# Reshaping a nanobody's interface with an ANTAR domain-containing protein

The target, an ANTAR domain-containing protein from Verrucomicrobiota (possibly one domain of it): MTELEQLTALCARLGAEPAQAATMAAQLLKRAEQLAADRQIPRTEALAYLLNLVVQGRNGEVPPAFRPPSPEGGDKRG

The starting nanobody: DVQLQASGGGSVQAGGSLRLSCVASQNISSMVLLGWYRQVPGSQRERVALIILSQTEYAGSVEGRFTISRDNAKNSIYLQMNNLKPEDSAVYYCRALSDRSYWGQGTQVTVSS

The predicted pose of the binder on its target:
Amino acid sequence: MTELEQLTALCARLGAEPAQAATMAAQLLKRAEQLAADRQIPRTEALAYLLNLVVQGRNGEVPPAFRPPSPEGGDKRG
Amino acid sequence: DVQLQASGGGSVQAGGSLRLSCVASQNISSMVLLGWYRQVPGSQRERVALIILSQTEYAGSVEGRFTISRDNAKNSIYLQMNNLKPEDSAVYYCRALSDRSYWGQGTQVTVSS
Repeated sequence: MTELEQLTALCARLGAEPAQAATMAAQLLKRAEQLAADRQIPRTEALAYLLNLVVQGRNGEVPPAFRPPSPEGGDKRG
Repeated sequence: DVQLQASGGGSVQAGGSLRLSCVASQNISSMVLLGWYRQVPGSQRERVALIILSQTEYAGSVEGRFTISRDNAKNSIYLQMNNLKPEDSAVYYCRALSDRSYWGQGTQVTVSS
């Protein structure tokens, strides 16, 4: 099972409709790669952060802009 | 609901080995994150070893000494811990993440010098 398939199944379990689930999963993967590149952290660390955020928030939204995990305190994160 | 049962902890001298097991009450093949965390009293729980979307990640302090694995047929997650050090002493918790986070009850590891 690919990463995209695993994330699509997660999004569906969180309540997304099938077409939305695949789109949201792809966006989540893209944001994880952007976060990893922007903060020079391992891709797996970025994925762990985003997966925790998505499950705790129970929303299908992918943030339009990333705020990587850091001591920087200028942006609001839930 | 998914229940996780952790086991395999115990007391061992430094340099020794232990293998932790975590058995899930349901299929784990759909979990997006599986792993082990540890906590000492008075401190925050910390990551030890994770399987995230089929990729593994280890805390730097355990890399090369610990190995995480899974057996989907047995709904189980394992942590092989080699060359144990006193600073590895903690309660170890397994975790599975899907539409919610599931945690095991913890298993104590005590490493004496």

The site is mostly helical, with an oily patch (target L7, L10, L47, A48, L51 and V55) among polar and charged residues. The nanobody covers it with V32 and L33 in CDR1, I52 and L53 in CDR2, and L97 in CDR3. Binder R95 hydrogen-bonds to target N52, while binder Q55, E57 and D99 meet the polar parts of the site. Numbering is sequential along each chain, not by an antibody scheme.

Every structure here is computed, and the effect of each swap is inferred from a prediction, not measured. Each mutant is built on the baseline, the best design so far, and compared with it.

## 1. L97I + R100I

L97I + R100I greatly underperforms in silico. In the baseline, CDR3's L97 rests against target L51 and V55, while R100 only grazes V55. Isoleucine stays oily but branches closer to the backbone, which may spoil the fit at 97. The model cannot place the mutant reliably, and neither swap can be blamed alone.

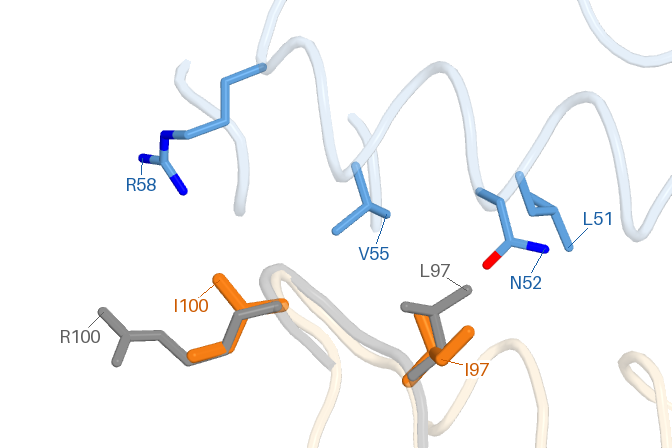
L97I + R100I laid onto the baseline pose near target L51, N52 and V55, with old side chains gray, new ones orange and target residues blue. Only one of the repeated predictions is pictured each time, with dashes for its possible hydrogen bonds; a bond that most other predictions lack is treated as absent in the text.

## 2. Q55L + T56I

With Q55L + T56I, predicted affinity is much lower. Binder Q55 lies against target T44, and its neighbor T56 has no lasting contact. Both CDR2 swaps trade a polar group for hydrocarbon, perhaps a poor match for this polar edge of the site. No dependable pose emerges.

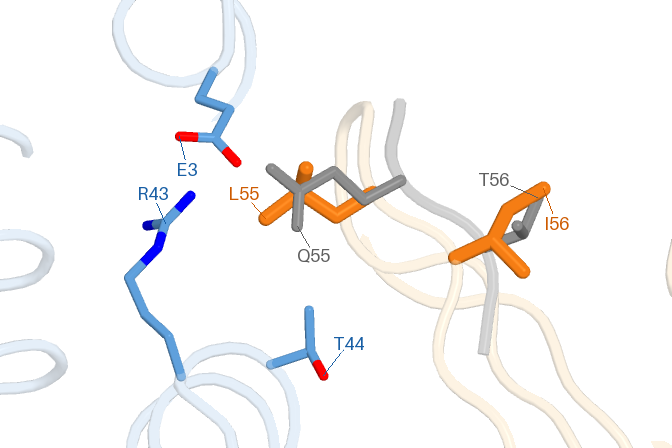
Q55L + T56I with target E3, R43 and T44.

## 3. L53P + L97Q

L53P + L97Q is far less likely to bind, by the model, which finds no convincing arrangement. Binder L53 normally nestles among target E3, Q6, L7 and L47, and L97 covers L51 and V55. Proline shortens the first side chain and constrains its loop, while glutamine makes the second polar, so both hydrophobic contacts probably suffer.

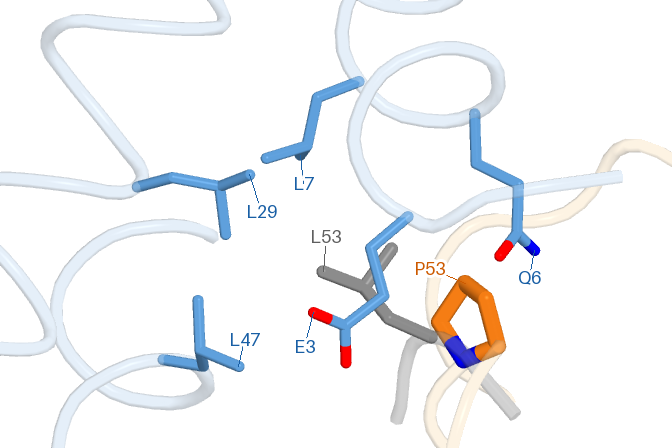
L53P on the baseline pose, with target E3, Q6, L7 and L47.

## 4. L97E + S98V

L97E + S98V is predicted to be harmless, with no real gain, but the nanobody docks differently. Binder 97 leaves target L51 and V55, and as glutamate it hydrogen-bonds to target Y49 and leans on target L53. Binder 98 trades faint contacts with L10, R13 and V55 for faint ones around Y49. This tie does not show that the original patch accepts a charge, and the baseline stays.

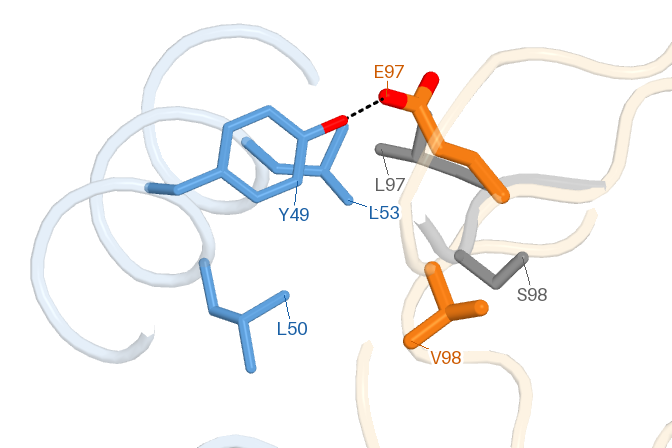
L97E + S98V with target Y49, L50 and L53, the old binder laid onto the new pose.

## 5. S101M

S101M is predicted to be very harmful, and the pose becomes uncertain. The original CDR3 serine only brushes target V55, so lost contacts do not explain the drop. A long hydrophobic side chain may disturb the loop's shape.

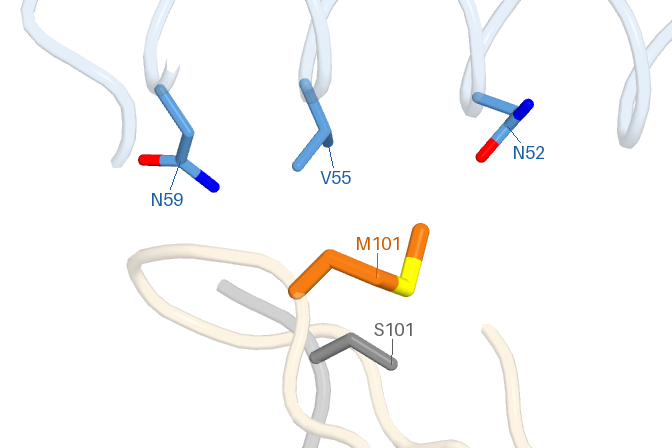
S101M with target N52, V55 and N59.

## 6. S98G + D99T

S98G + D99T outperforms the baseline in silico. Binder D99 lay against target R13; in a shifted pose, T99 keeps that contact and also reaches L14. Threonine gives up a negative charge but offers a methyl group suited to leucine. G98 still skims target L10 and V55 and may let CDR3 settle more easily. The credit belongs to the pair, which enters the baseline.

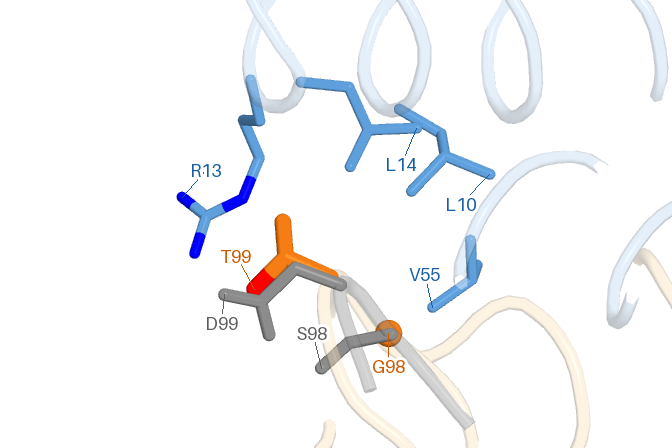
S98G + D99T with target L10, R13, L14 and V55, the old binder laid onto the new pose.

## 7. L53G + E57D

Predicted affinity falls sharply with L53G + E57D, and no pose is trustworthy. Glycine removes the side chain that fills the space by target L7 and L47. Binder E57 hydrogen-bonds to target T44 in this baseline, and the shorter aspartate may not reach it. Either loss could matter.

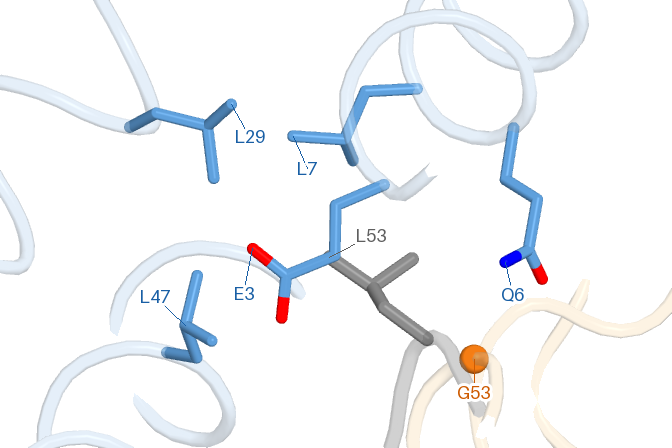
L53G on the baseline pose, with target E3, Q6, L7 and L47.

## 8. Q55V + S101R

Q55V + S101R underperforms badly in silico. Binder Q55 now hydrogen-bonds to target E3, which a valine side chain cannot do. S101 hardly meets target Q56, and arginine puts a long side chain where methionine already fared poorly. Without a reliable pose, the cause stays open.

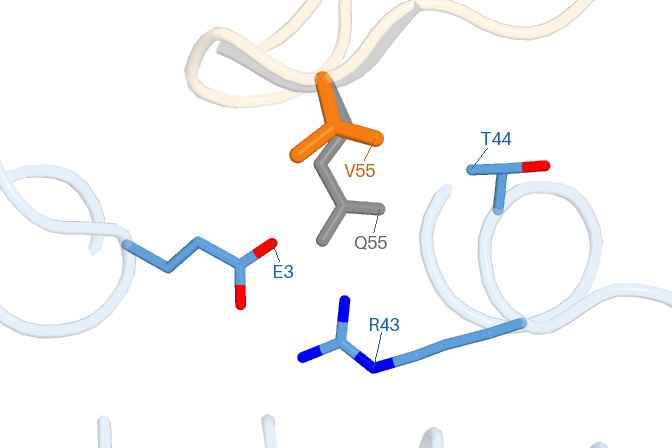
Q55V on the baseline pose, with target E3, R43 and T44.

## 9. S54Q + Q55S

S54Q + Q55S is more likely to bind, by the model. Binder S54 only grazed target Q6, whereas the longer Q54 hydrogen-bonds to Q6 and the backbone of M1 and rests against E3. Binder 55 gives up its bond to E3, keeping light contact with E3 and T44, and L97 gains contact with target N52.

The amide seems better placed at 54, within reach of the target's N-terminus, although the two swaps are not separated here. Both are carried forward.

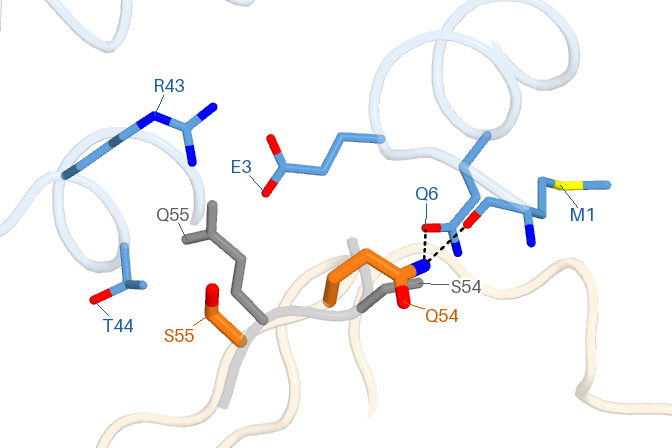
S54Q + Q55S with target M1, E3, Q6 and T44.

## 10. S55H + G98V

S55H + G98V gives a much lower predicted affinity and no settled pose. Binder S55 sits lightly by target E3 and T44, and G98 by L10 and V55. Larger side chains may crowd these spots. Valine at 98 was tolerated in mutant 4, but in a different docking arrangement.

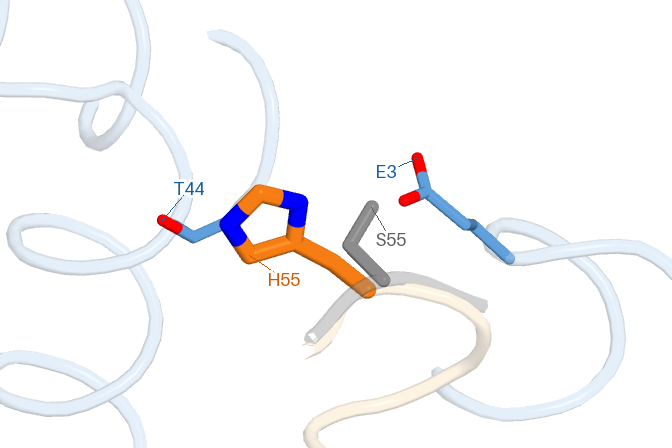
S55H on the baseline pose, with target E3 and T44.

## 11. T56G + E57V

By the model, T56G + E57V is much less likely to bind and cannot be placed with confidence. Valine removes binder E57's possible repulsion with target E45, but also its hydrogen bond to T44. T56 has no stable contact, though glycine there could loosen CDR2. Any benefit from removing the charge appears to be outweighed.

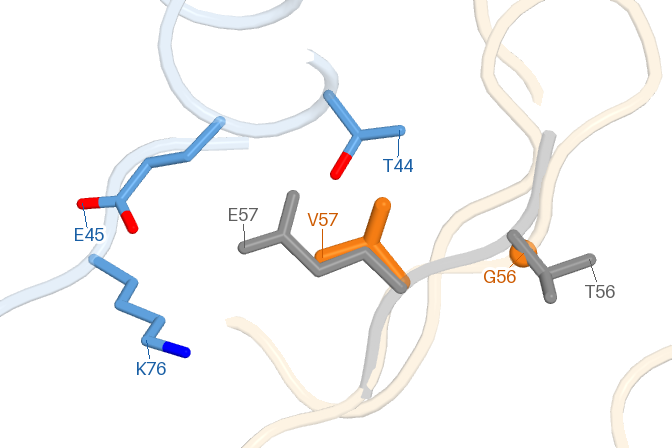
T56G + E57V on the baseline pose, with target T44 and E45.

## 12. I52V

I52V is predicted to be helpful. In the baseline, binder I52 rests on target T44; valine contacts T44, L47 and A48, and binder S55 also settles against T44. Losing one methyl group plausibly lets CDR2 sit closer to the helix while staying hydrophobic. The gain belongs to this swap alone, and it joins the baseline.

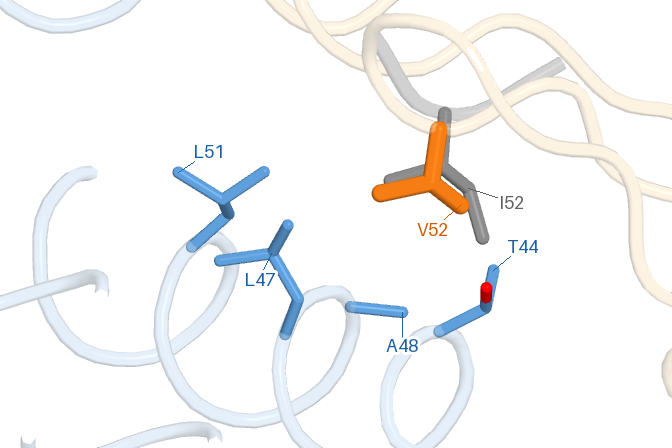
I52V with target T44, L47, A48 and L51.

## 13. R100G

R100G leaves predicted affinity about the same. The CDR3 arginine only skims target V55 and N59; glycine keeps a faint touch on V55, and binder S101 gains contact with target Q56. The arginine side chain seems to contribute little. With no gain, the baseline keeps it.

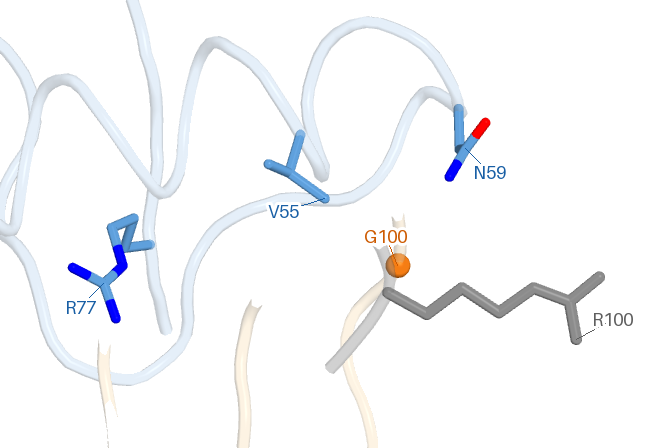
R100G with target V55, N59 and R77.

## 14. V52F + L53F

V52F + L53F falls far below the baseline in silico, with no credible pose. Binder V52 fits against target T44, L47 and A48, and L53 against E3, Q6, L7 and L47. Phenylalanine keeps both positions hydrophobic, but two adjacent rings probably need more room than this surface offers.

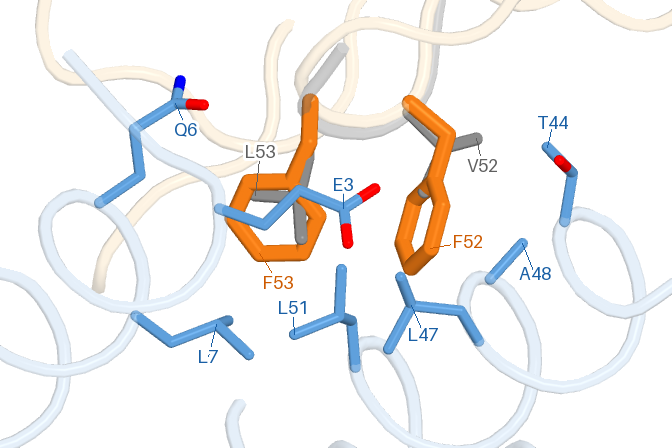
V52F + L53F on the baseline pose, with target L7, T44, L47 and A48.

## 15. S55G + S101N

S55G + S101N performs on a par with the baseline in silico and is not kept. The pose shifts, and binder 55 goes from firm contact with target T44 to glancing contact with E3 and T44. N101 brushes target Q56, where serine had no consistent partner. Small residues seem acceptable at 55, and a compact polar one at 101.

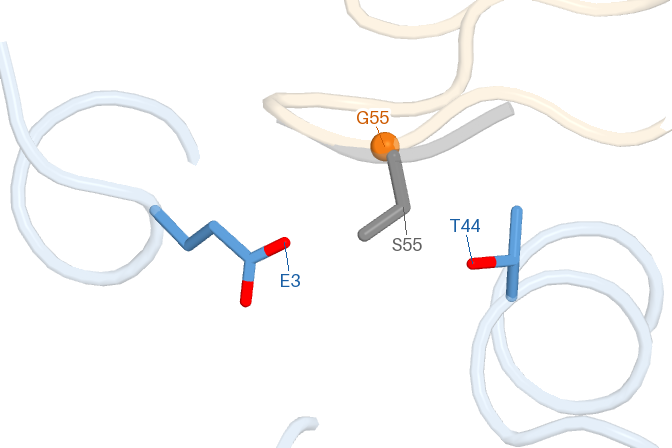
S55G with target E3 and T44.

## 16. V32F + S101Q

V32F + S101Q is predicted to be strongly harmful. CDR1's V32 lies against target L10 and L51; F32 keeps L10 but trades L51 for R13. The pose shifts and binder Q54 loses its contact with target E3, while Q101 gains only faint contacts with N52, V55 and Q56. The ring may push the nanobody out of place, but the longer side chain at 101 is also suspect.

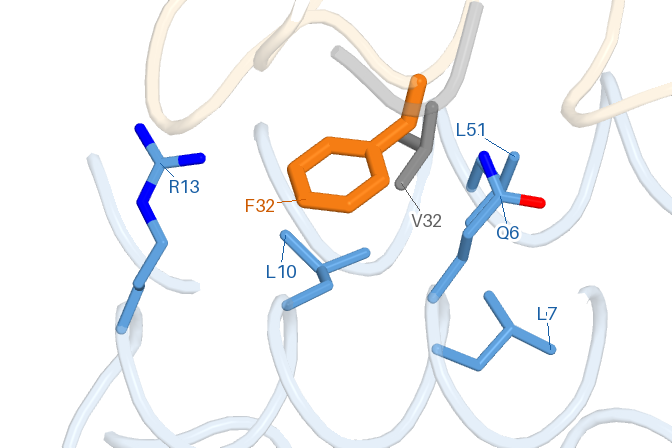
V32F with target L10, R13 and L51.

## 17. V52S

With V52S, predicted affinity is far lower and the model loses the pose. Serine is smaller and more polar than valine, so it probably cannot replace the hydrophobic contact with target T44, L47 and A48. Trimming isoleucine to valine helped, but small size alone is not enough.

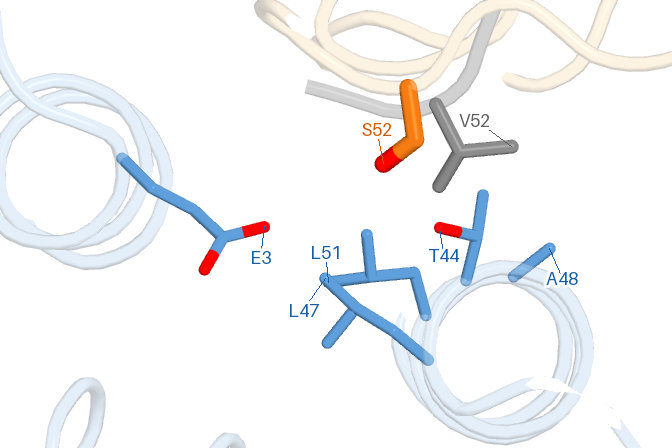
V52S with target T44, L47, A48 and L51.

## 18. V52I + Q54S

V52I + Q54S, which restores two starting residues, underperforms in silico. Binder I52 keeps target T44 and A48 but loses L47. S54 merely grazes Q6, giving up the hydrogen bonds to M1 and Q6 and the contact with E3. The pose shifts, and binder E57 no longer rests on T44. Mutant 12 already favors valine over isoleucine, so the share due to Q54S is unclear.

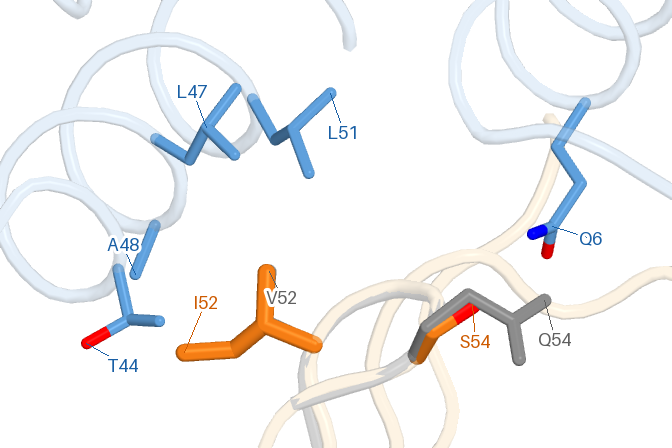
V52I + Q54S with target Q6, T44, L47 and A48, the old binder laid onto the new pose.

## 19. V52Y + Y102D

V52Y + Y102D is far less likely to bind, by the model, and has no reliable pose. Tyrosine probably overfills valine's place against target T44, L47 and A48. Binder Y102 has no regular target contact, but replacing it with aspartate could unsettle CDR3, so the ring at 52 may not be the only problem.

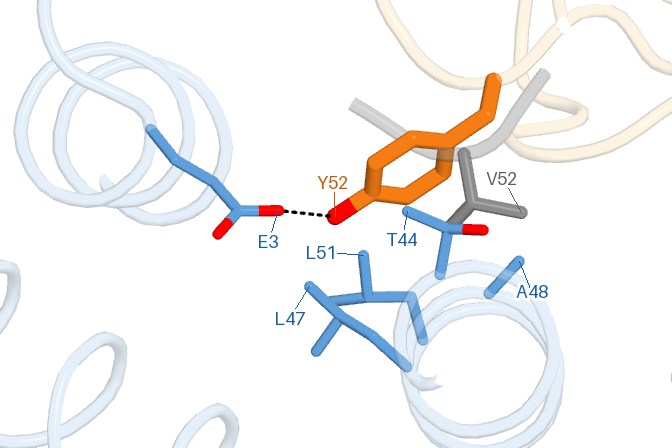
V52Y on the baseline pose, with target T44, L47, A48 and L51.

## The resulting design

The best design overall is mutant 12: DVQLQASGGGSVQAGGSLRLSCVASQNISSMVLLGWYRQVPGSQRERVALIVLQSTEYAGSVEGRFTISRDNAKNSIYLQMNNLKPEDSAVYYCRALGTRSYWGQGTQVTVSS

It carries I52V + S54Q + Q55S + S98G + D99T. Its predicted affinity is far higher than the starting nanobody's, and the model is confident in its interface.

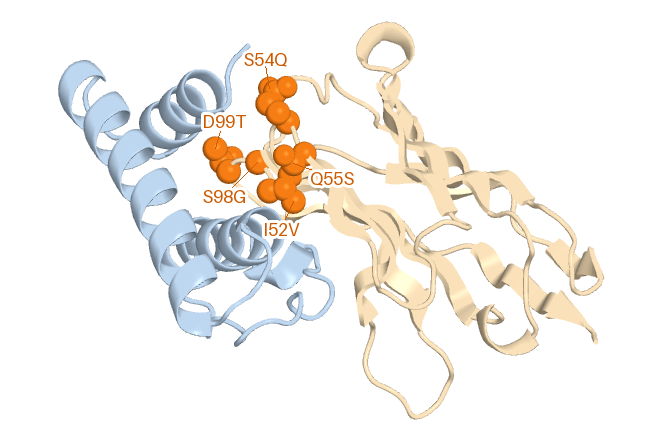
The final complex, with the target pale blue, the binder pale orange and side chains that differ from the start as orange spheres.

## What this target wants from a binder

The predictions favor compact aliphatic side chains over the oily patch: binder V32 against target L10 and L51, L33 against A48, V52 against T44, L47 and A48, L53 against L7 and L47, and L97 against L51 and V55. The evidence is clearest at 52, where valine beats both isoleucine and serine.

Around the rim, they favor polar groups with the right reach. Binder Q54 hydrogen-bonds to target M1 and Q6, with a small residue beside it at 55. Binder E57 lies against T44, despite the like charge of target E45 nearby. Binder R95 hydrogen-bonds to N52 and framework R47 forms a salt bridge with E45, though neither they nor L33 were varied. In CDR3, the favored pair is G98 with T99, which meets target R13 and L14, while the side chain of R100 appears dispensable.

The predictions argue against serine at binder 52 and long side chains at 101. They also disfavor aromatic rings at 32, 52 and 53, proline or glycine at 53, leucine, valine or histidine at 55, and aspartate or valine at 57, although these warnings come only from paired swaps and are less certain.